# Editing a nanobody against a Deinococcus DUF4242 protein

The target is a DUF4242 domain-containing protein from Deinococcus, and the sequence used here may be just one domain of it. Its binding site is mostly helical, with nonpolar side chains set among charged ones and a loop alongside.

Target sequence: MNVTRHYSDTRTAQGRVRFLIHAGRVSLKAEGPGWHHDSTHATLDEAAIFLAAVDQVPGDLYRQALDELDRQVQFDQTYSGAA

Starting nanobody (VHH): QVQLVESGGGLVQPGGSLRLSCAASGFIMAIRAMNWVRQPPGKGLEWVSGINADGGVTTYADSVEGRFTIIRDNDKKMVYLQMTSLKTEDTAVYYCAKDPRTARDGPGGLDTVDSEGQGTQVTVSS

Predicted starting complex, target first:
Amino acid sequence: MNVTRHYSDTRTAQGRVRFLIHAGRVSLKAEGPGWHHDSTHATLDEAAIFLAAVDQVPGDLYRQALDELDRQVQFDQTYSGAA
Amino acid sequence: QVQLVESGGGLVQPGGSLRLSCAASGFIMAIRAMNWVRQPPGKGLEWVSGINADGGVTTYADSVEGRFTIIRDNDKKMVYLQMTSLKTEDTAVYYCAKDPRTARDGPGGLDTVDSEGQGTQVTVSS
């Protein structure tokens, strides 16, 4: 099944960072005033590591995006324990 | 739920060696600095060592520098503390700790303890 999962979606006054899962790949989409970034990675870990190199992402947005991503990882671990 | 599970502690003579292990889950370890801290008998927590997210920068408390090595394996989600030349003052419960610092930050430090596991006891005694 080729459904896109919006794994994590962080918005601040400075912009937006999204992690999307589709067909076993992870899309990293980040944007703000006058800039944007779109990349594809094999794993969530790789996408999260790459976000650190997207210099256009302001520090506050970066930290909030990683905190939200961690919360989603914790949720998946707890909820998907039966799988 | 953040889980940090320490192991590898034990009883060892002065001058001996131990390797502590920490298995991490419930967060993306690869984007966080990680630390070892310890609690000697009857004392508060003291920071031992830190490592940045990609493992390229390590830091150590003065009391352990040159004897302890912090190592991480992000693929296996493991952190290790290789201890050599152990002394009686190294006796403590050792804890692995998640650092709020990220890949854009340096290694962890003395003032950062974000999470903790149950710890592993290291006893150095003749």
């Amino acid at each position: 099944m080729n459904v896109t999962r919006h794994y994590s979606d962080t918005r601040t006054a400075q912009g937006r960072v999204r992690f999307l899962i589709h067909a076993g790949r992870v899309s990293l989409k980040a944007e703000g005033p006058g800039w944007h970034h779109d990349s594809t990675h094999a794993t969530l870990d790789e996408a999260a590591i790459f976000l650190a190199a997207v210099d256009q992402v302001p520090g506050d947005l970066y930290r909030q995006a990683l905190d939200e991503l961690d919360r989603q990882v914790q949720f998946d671990q707890t909820y998907s324990g039966a799988a | 739920q953040v889980q940090l599970v320490e192991s590898g502690g034990g009883l060892v003579q002065p001058g001996g060696s131990l390797r502590l292990s920490c298995a991490a889950s419930g967060f993306i370890m690869a984007i966080r600095a990680m630390n070892w801290v310890r609690q000697p008998p009857g004392k508060g927590l003291e920071w031992v060592s830190g490592i940045n997210a990609d493992g390229g920068v390590t830091t150590y408390a003065d009391s352990v520098e040159g004897r302890f090595t912090i190592i991480r394996d992000n693929d296996k989600k493991m952190v290790y503390l290789q201890m050599t030349s152990l002394k009686t003052e190294d006796t403590a419960v050792y804890y692995c700790a998640k650092d709020p610092r990220t890949a854009r930050d340096g290694p962890g430090g003395l003032d950062t303890v974000d999470s903790e596991g149950q710890g592993t006891q290291v006893t150095v005694s003749s």

Residues are numbered sequentially along each chain, not by an antibody scheme. The site's nonpolar residues include Leu44, Ala48, Ile49, Leu66, Leu69 and Val73, while Asp45, Arg63, Asp67 and Asp70 supply charge.

All structures here are computed, and binding effects are predicted from them rather than measured. Each trial edits the current lead, initially the starting nanobody, and is compared with it.

## Trial 1: p.Arg32Leu

With p.Arg32Leu, the design ranks lower, and the edit is dropped. Binder Arg32 forms salt bridges with target Asp67 and Asp70, despite lying near the like charge of Arg63. Leucine removes both attraction and repulsion. The variant has no reliable pose, but the lost polar pairing plausibly matters more.

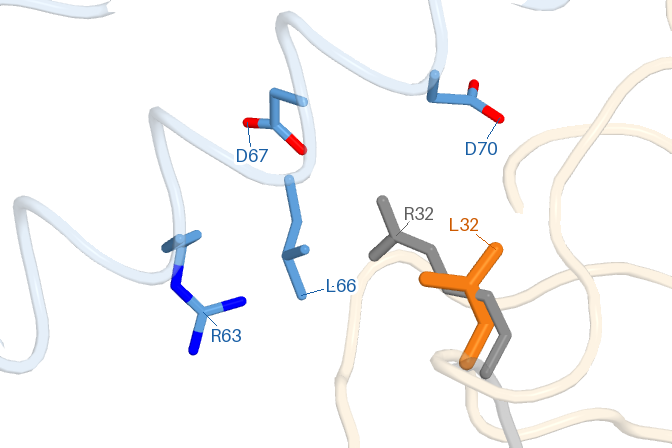
The p.Arg32Leu edit, with the old side chain in gray, the new in orange, and target Arg63, Leu66, Asp67 and Asp70 in blue. These views use one predicted model apiece and draw its polar contacts as dashes; the text goes by what most predictions agree on, which may be fewer bonds.

## Trial 2: p.Arg32Tyr and p.Pro100Ser

Together, p.Arg32Tyr and p.Pro100Ser rank far higher, and both enter the current lead. Binder Tyr32 rests against target Asp70 and hydrogen-bonds to it, keeping a polar link without placing positive charge near Arg63. Binder Ser100 loses proline's backbone hydrogen bond to Arg63 in this model. Relief of repulsion is a reasonable explanation, although neither edit can be credited alone.

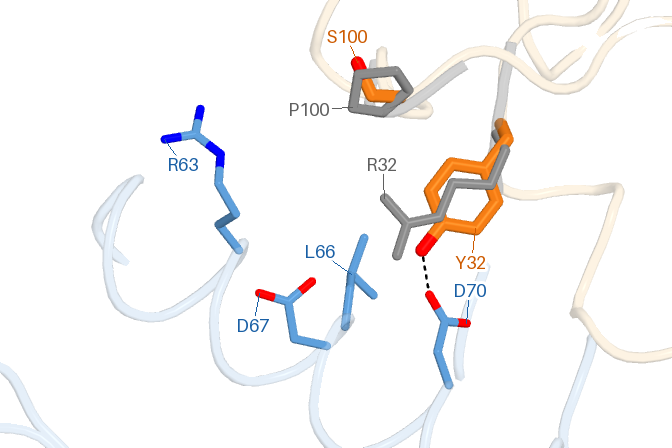
The p.Arg32Tyr and p.Pro100Ser edits beside target Arg63, Leu66, Asp67 and Asp70.

## Trial 3: p.Phe27Tyr and p.Arg104Thr

The calculation strongly disfavors p.Phe27Tyr with p.Arg104Thr, so neither is kept. Binder Phe27 only grazes target Val73, whereas binder Arg104 hydrogen-bonds to the backbone of target Ala52, Val54 and Val57 and lies against Ala52 and Tyr62. Threonine is too short to do the same, making it the likelier cause, though the edits are coupled and the new pose is uncertain.

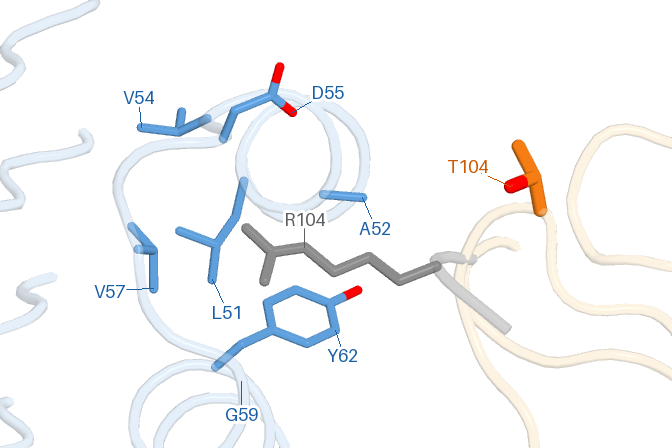
The p.Arg104Thr edit, laid onto the earlier pose, near target Ala52, Val54, Val57 and Tyr62.

## Trial 4: p.Ile28Leu

The p.Ile28Leu variant ranks far worse and is set aside. Binder Ile28 nestles among target Leu44, Asp45, Ala48, Leu69 and Val73. Leucine gains a backbone hydrogen bond to Asp70 but no longer meets Asp45 or Ala48. These side chains are isomers that branch at different carbons, which suggests that shape matters here as well as hydrophobicity.

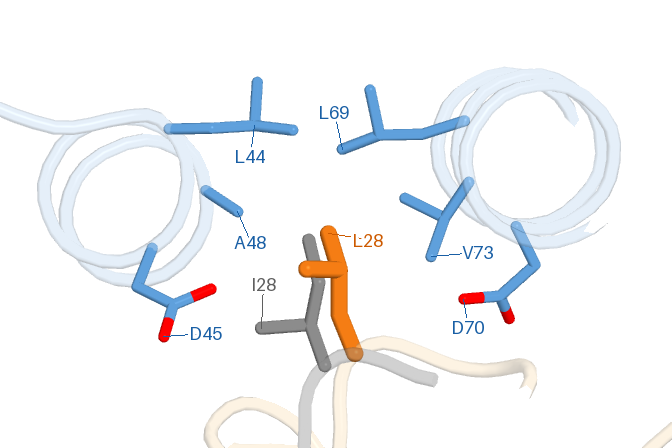
The p.Ile28Leu edit among target Leu44, Asp45, Ala48, Leu69, Asp70 and Val73.

## Trial 5: p.Tyr32Asp

In silico, p.Tyr32Asp underperforms by a wide margin, so tyrosine stays. The edit replaces the binder's hydrogen-bonding partner for target Asp70 with another carboxylate. Repulsion is a likely cause, although there is no dependable pose to show it.

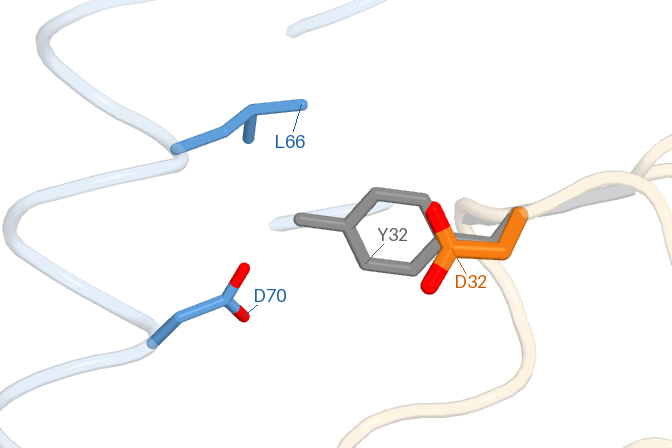
The p.Tyr32Asp edit, laid onto the earlier pose, with target Leu66 and Asp70.

## Trial 6: p.Tyr32His and p.Thr102Ile

Combining p.Tyr32His and p.Thr102Ile ranks far lower, and the current lead stands. Binder Tyr32 engages target Asp70, while binder Thr102 sits against target Tyr62 and Leu66. Histidine has less reach than tyrosine, and isoleucine exchanges threonine's hydroxyl for nonpolar bulk. Either could hurt, and the variant cannot be placed well enough to tell.

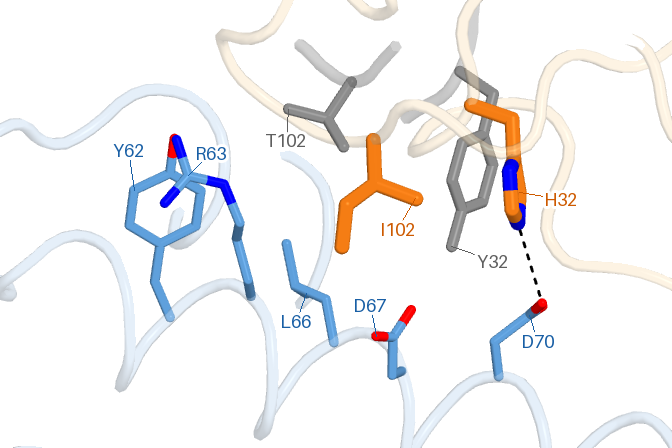
The p.Tyr32His and p.Thr102Ile edits near target Tyr62, Leu66 and Asp70.

## Trial 7: p.Ile28Trp and p.Arg104Val

The pair p.Ile28Trp and p.Arg104Val is heavily disfavored by the calculation and is discarded. Binder Trp28 keeps most of isoleucine's neighbors, apart from target Ala48, but Val104 has no lasting contact in place of arginine's hydrogen bonds. The binder also shifts: its Ala30 leaves target Ile49, and its Ile31 leaves Ile49 and Leu66. Extra bulk, lost anchoring or both may be responsible.

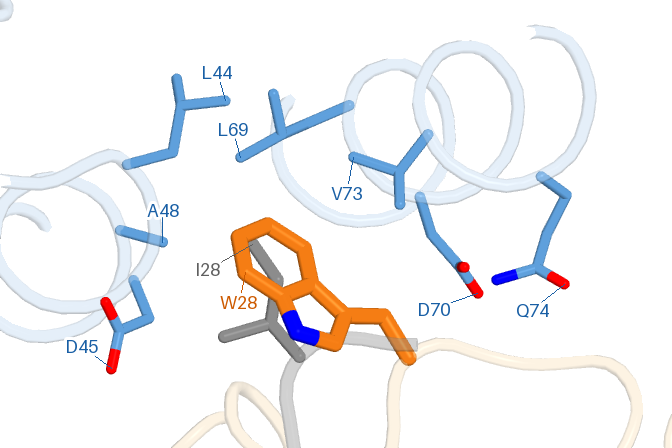
The p.Ile28Trp edit among target Leu44, Asp45, Ala48, Leu69 and Val73.

## Trial 8: p.Thr102Tyr

On its own, p.Thr102Tyr ranks far worse, so threonine remains. Binder Tyr102 still touches target Tyr62 and Leu66, extends to Arg63 and Asp67, and hydrogen-bonds to the side chain and backbone of Asp67. These contacts do not explain the result, a reminder that a busier interface need not rank higher.

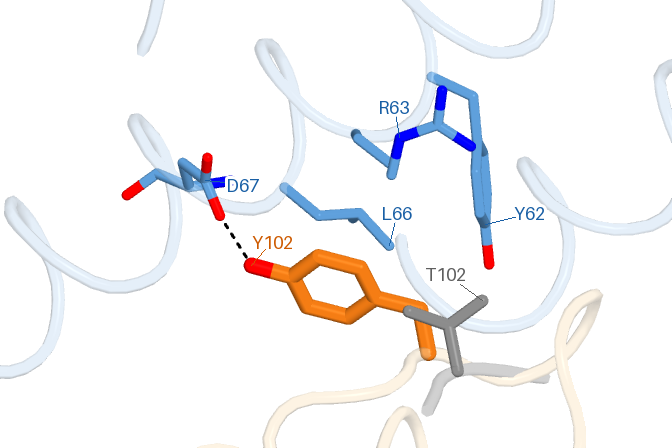
The p.Thr102Tyr edit with target Tyr62, Arg63, Leu66 and Asp67.

## Trial 9: p.Ala30Phe

The design carrying p.Ala30Phe greatly underperforms in silico and goes no further. The methyl group of binder Ala30 lies against target Ile49. A phenyl ring may not fit there, though without a trustworthy pose, crowding is only an inference.

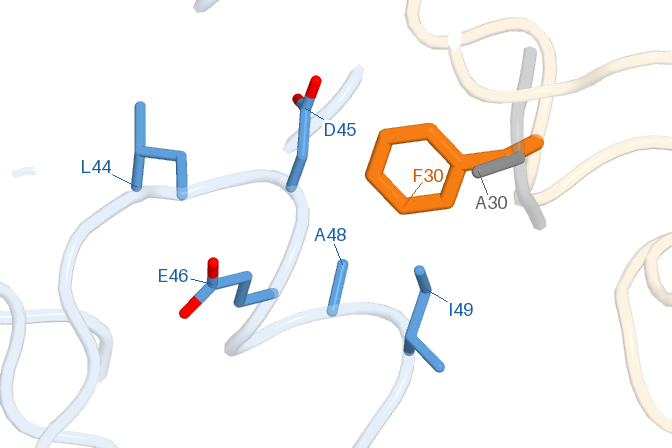
The p.Ala30Phe edit near target Asp45, Ala48 and Ile49.

## Trial 10: p.Tyr32Glu

With p.Tyr32Glu, the nanobody ranks far lower, and tyrosine is retained. No clear pose emerges once binder Tyr32 and its hydrogen bond to target Asp70 are removed. Glutamate is longer than aspartate yet fares similarly, pointing to the negative charge, the missing ring or both.

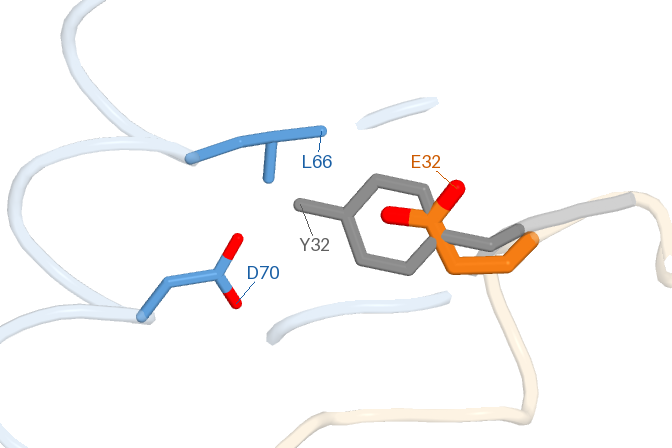
The p.Tyr32Glu edit, laid onto the earlier pose, with target Leu66 and Asp70.

## Trial 11: p.Ile28Pro

The calculation sharply disfavors p.Ile28Pro, leaving the current lead unchanged. Binder Ile28 spans the patch from target Leu44 to Val73. Proline is shorter, restricts the backbone and has no amide hydrogen to donate. Any of these could matter, but the variant's placement is unresolved.

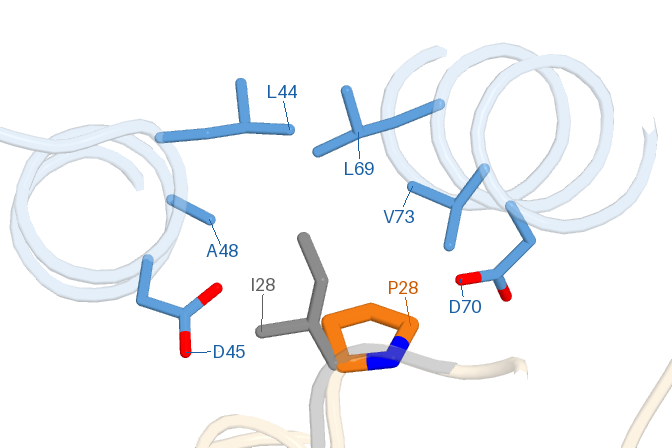
The p.Ile28Pro edit, laid onto the earlier pose, among target Leu44, Leu69, Asp70 and Val73.

## Trial 12: p.Asp54Phe

The p.Asp54Phe edit ranks far worse and is not carried forward. Binder Asp54 has no stable partner on the target. Phenylalanine reaches target Ile49, while binder Ile28 loses touch with target Ala48. The ring may disturb the neighboring fit, but these modest changes hardly explain so large a drop.

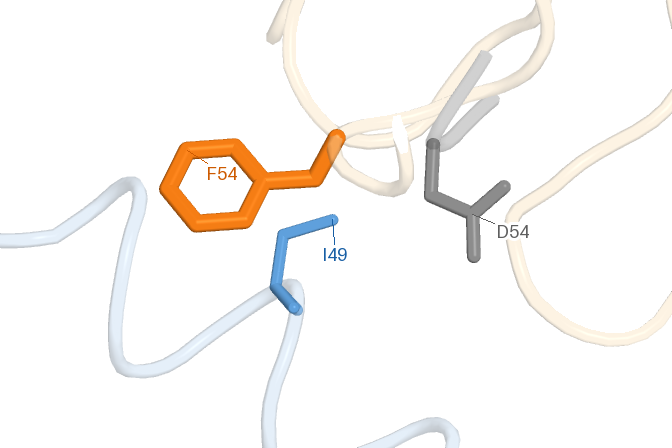
The p.Asp54Phe edit beside target Ile49.

## Trial 13: p.Met29Phe

The p.Met29Phe variant is predicted to bind worse, so methionine stays. Neither side chain holds a contact with the target, suggesting an indirect effect through loop shape. Binder Ile28 loses target Ala48, while hydrogen bonds appear from binder Gln3 to target Gln77 and from the backbones of binder Gly26 and Ile28 to target Gln74 and Asp70, respectively. This mixed picture leaves the cause open.

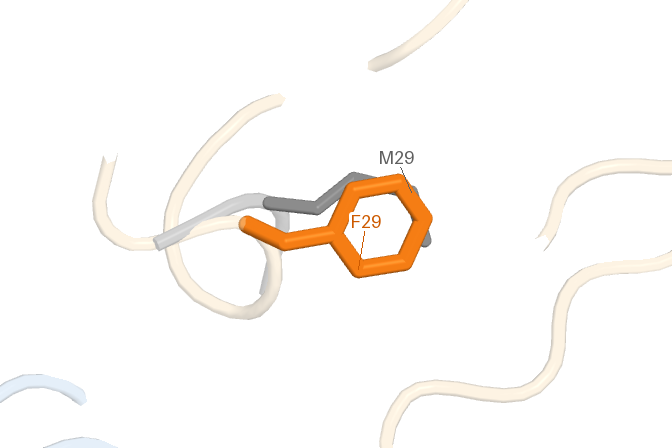
The p.Met29Phe edit, with no target residue near enough to draw.

## Trial 14: p.Gly26Tyr and p.Arg104Ile

Made together, p.Gly26Tyr and p.Arg104Ile rank far lower, and both are dropped. Binder Tyr26, like glycine, only skims the target. Binder Ile104 still meets target Ala52 and Tyr62 but cannot supply arginine's hydrogen bonds. The pose moves, bringing binder Ile28 against target Tyr79. The lost bonds are a plausible cause, though this trial does not isolate them.

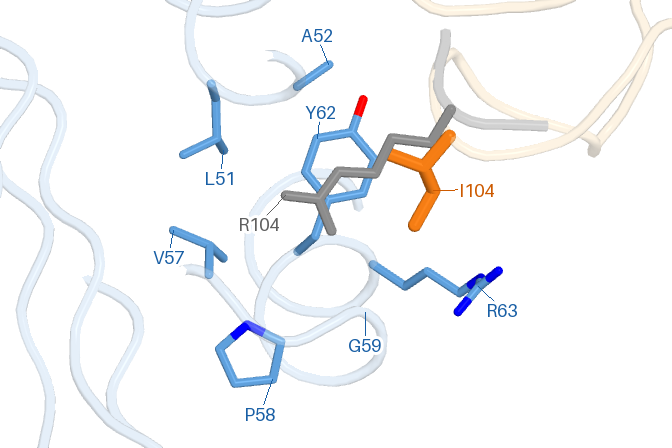
The p.Arg104Ile edit near target Ala52, Val57 and Tyr62.

## Trial 15: p.Tyr32Lys and p.Thr102Val

The combination of p.Tyr32Lys and p.Thr102Val is predicted to bind far worse and is set aside. Binder Lys32 forms a salt bridge with target Asp70, and binder Val102 keeps Leu66 but trades Tyr62 for Arg63 and Asp67. Binder Ile31 and Arg104 lose their packing against target Ile49 and Ala52, respectively. Renewed positive charge near Arg63 or the missing threonine hydroxyl might outweigh the salt bridge.

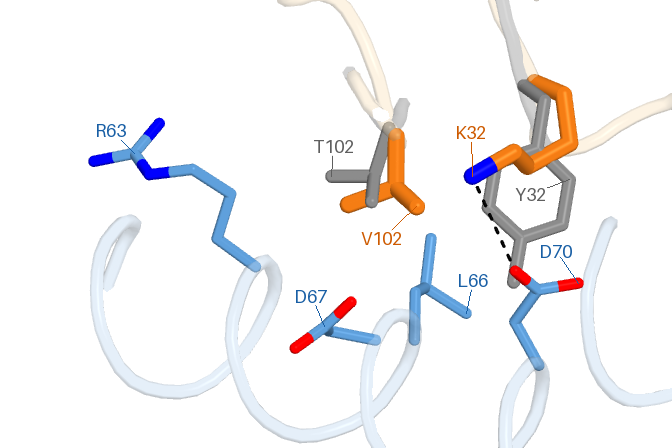
The p.Tyr32Lys and p.Thr102Val edits, with the old binder laid onto the new pose, near target Arg63, Leu66, Asp67 and Asp70.

## Trial 16: p.Gly26Asn

With p.Gly26Asn, the design ranks higher and becomes the current lead. Binder Gly26 only brushes target Val73, Gln74 and Gln77, whereas asparagine settles against Gln77. A small polar side chain plausibly suits this glutamine-lined edge of the site.

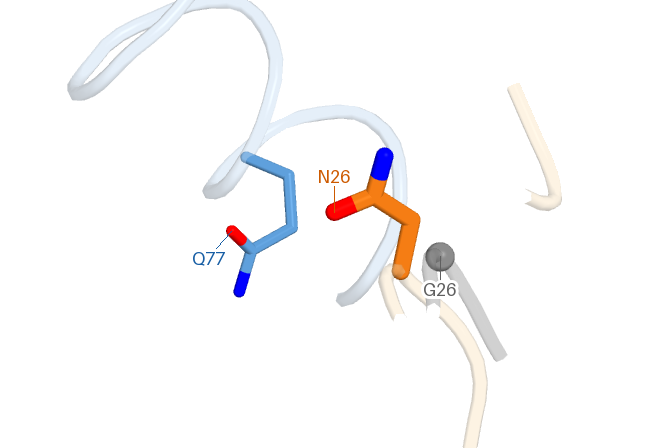
The p.Gly26Asn edit beside target Gln77.

## Trial 17: p.Ala53Phe

The p.Ala53Phe variant outperforms the current lead in silico and replaces it. Binder Ala53 makes no persistent contact, but phenylalanine reaches target Ile49. Binder Asn26 now touches target Gln74 and makes a backbone hydrogen bond to Gln77, and binder Phe27 meets target Asp70. In exchange, binder Ile28 loses Leu44 and Ala48, and binder Ala30 loses Ile49.

Covering nonpolar Ile49 may help. However, Phe54 reached it too and ranked far worse, so the ring's position and the surrounding adjustments probably matter.

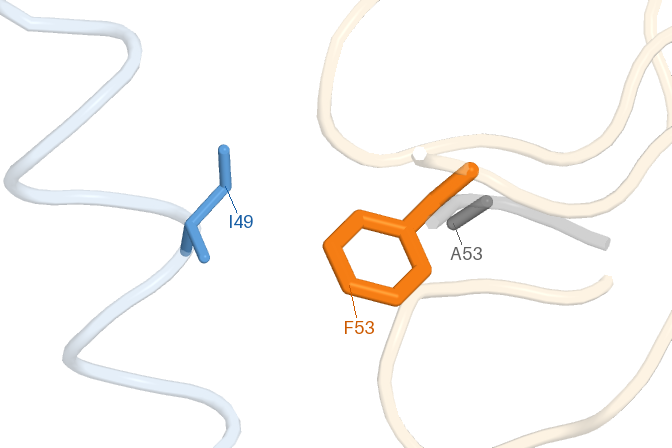
The p.Ala53Phe edit beside target Ile49.

## Trial 18: p.Asn26Gly and p.Ile31Val

Pairing p.Asn26Gly with p.Ile31Val leaves the ranking about the same, and neither is adopted. Binder Gly26 makes backbone hydrogen bonds to target Gln74 and Gln77, while binder Val31 keeps Ile49 and Leu66 and adds Ala48. Binder Ile28 and Ala30 regain target Leu44 and Ile49, respectively, but binder Phe53 leaves Ile49 and Thr102 loses a hydrogen bond to target Tyr62. Gains and losses may simply cancel.

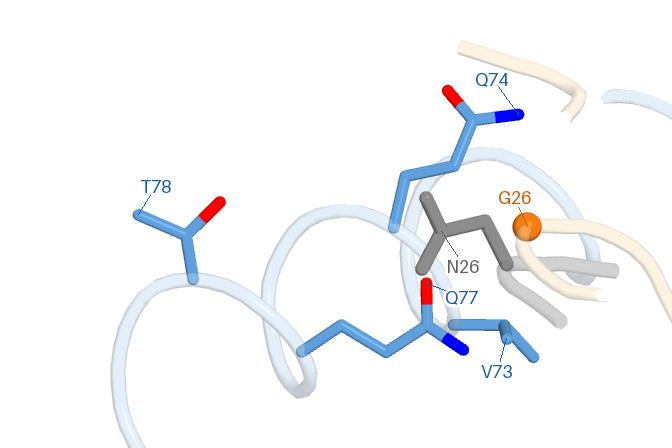
The p.Asn26Gly edit near target Val73, Gln74, Gln77 and Thr78.

## The resulting design

The best design overall comes from trial 17. It carries p.Gly26Asn, p.Arg32Tyr, p.Ala53Phe and p.Pro100Ser, ranks far higher than the start, and has a confidently predicted interface.

Final sequence: QVQLVESGGGLVQPGGSLRLSCAASNFIMAIYAMNWVRQPPGKGLEWVSGINFDGGVTTYADSVEGRFTIIRDNDKKMVYLQMTSLKTEDTAVYYCAKDSRTARDGPGGLDTVDSEGQGTQVTVSS

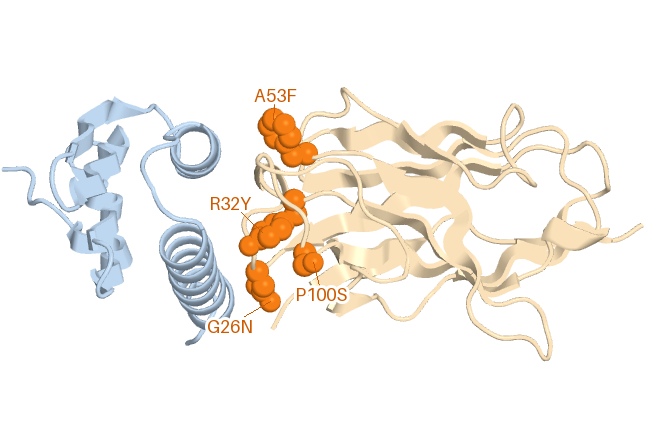
The whole final complex, with the target in pale blue, the binder in pale orange, and side chains that differ from the start as orange spheres.

## What this target wants from a binder

On the nonpolar surface, the predictions favor closely fitted side chains. Binder Ile28 lies against target Asp45, Leu69 and Val73, and binder Ile31 covers target Ile49 and Leu66, where valine may also serve. Alanine is preferred to phenylalanine at binder position 30, and the reverse holds at 53.

Around that surface, they favor hydrogen-bonding residues on the binder: neutral Tyr32 for target Asp70, compact Thr102 for Tyr62, and long Arg104 for the backbone of Ala52, Val54 and Val57. Arg104 is only ever replaced alongside another edit, but every such variant ranks far worse. Binder Asn26 suits the edge at Gln74 and Gln77. The final model also pairs binder Lys77 with target Asp45, and the binder's Ser100 backbone with target Arg63.

The predictions disfavor acids or leucine at binder position 32, leucine or proline at 28, phenylalanine at 29, 30 or 54, and tyrosine at 102, even where the new residue adds contacts.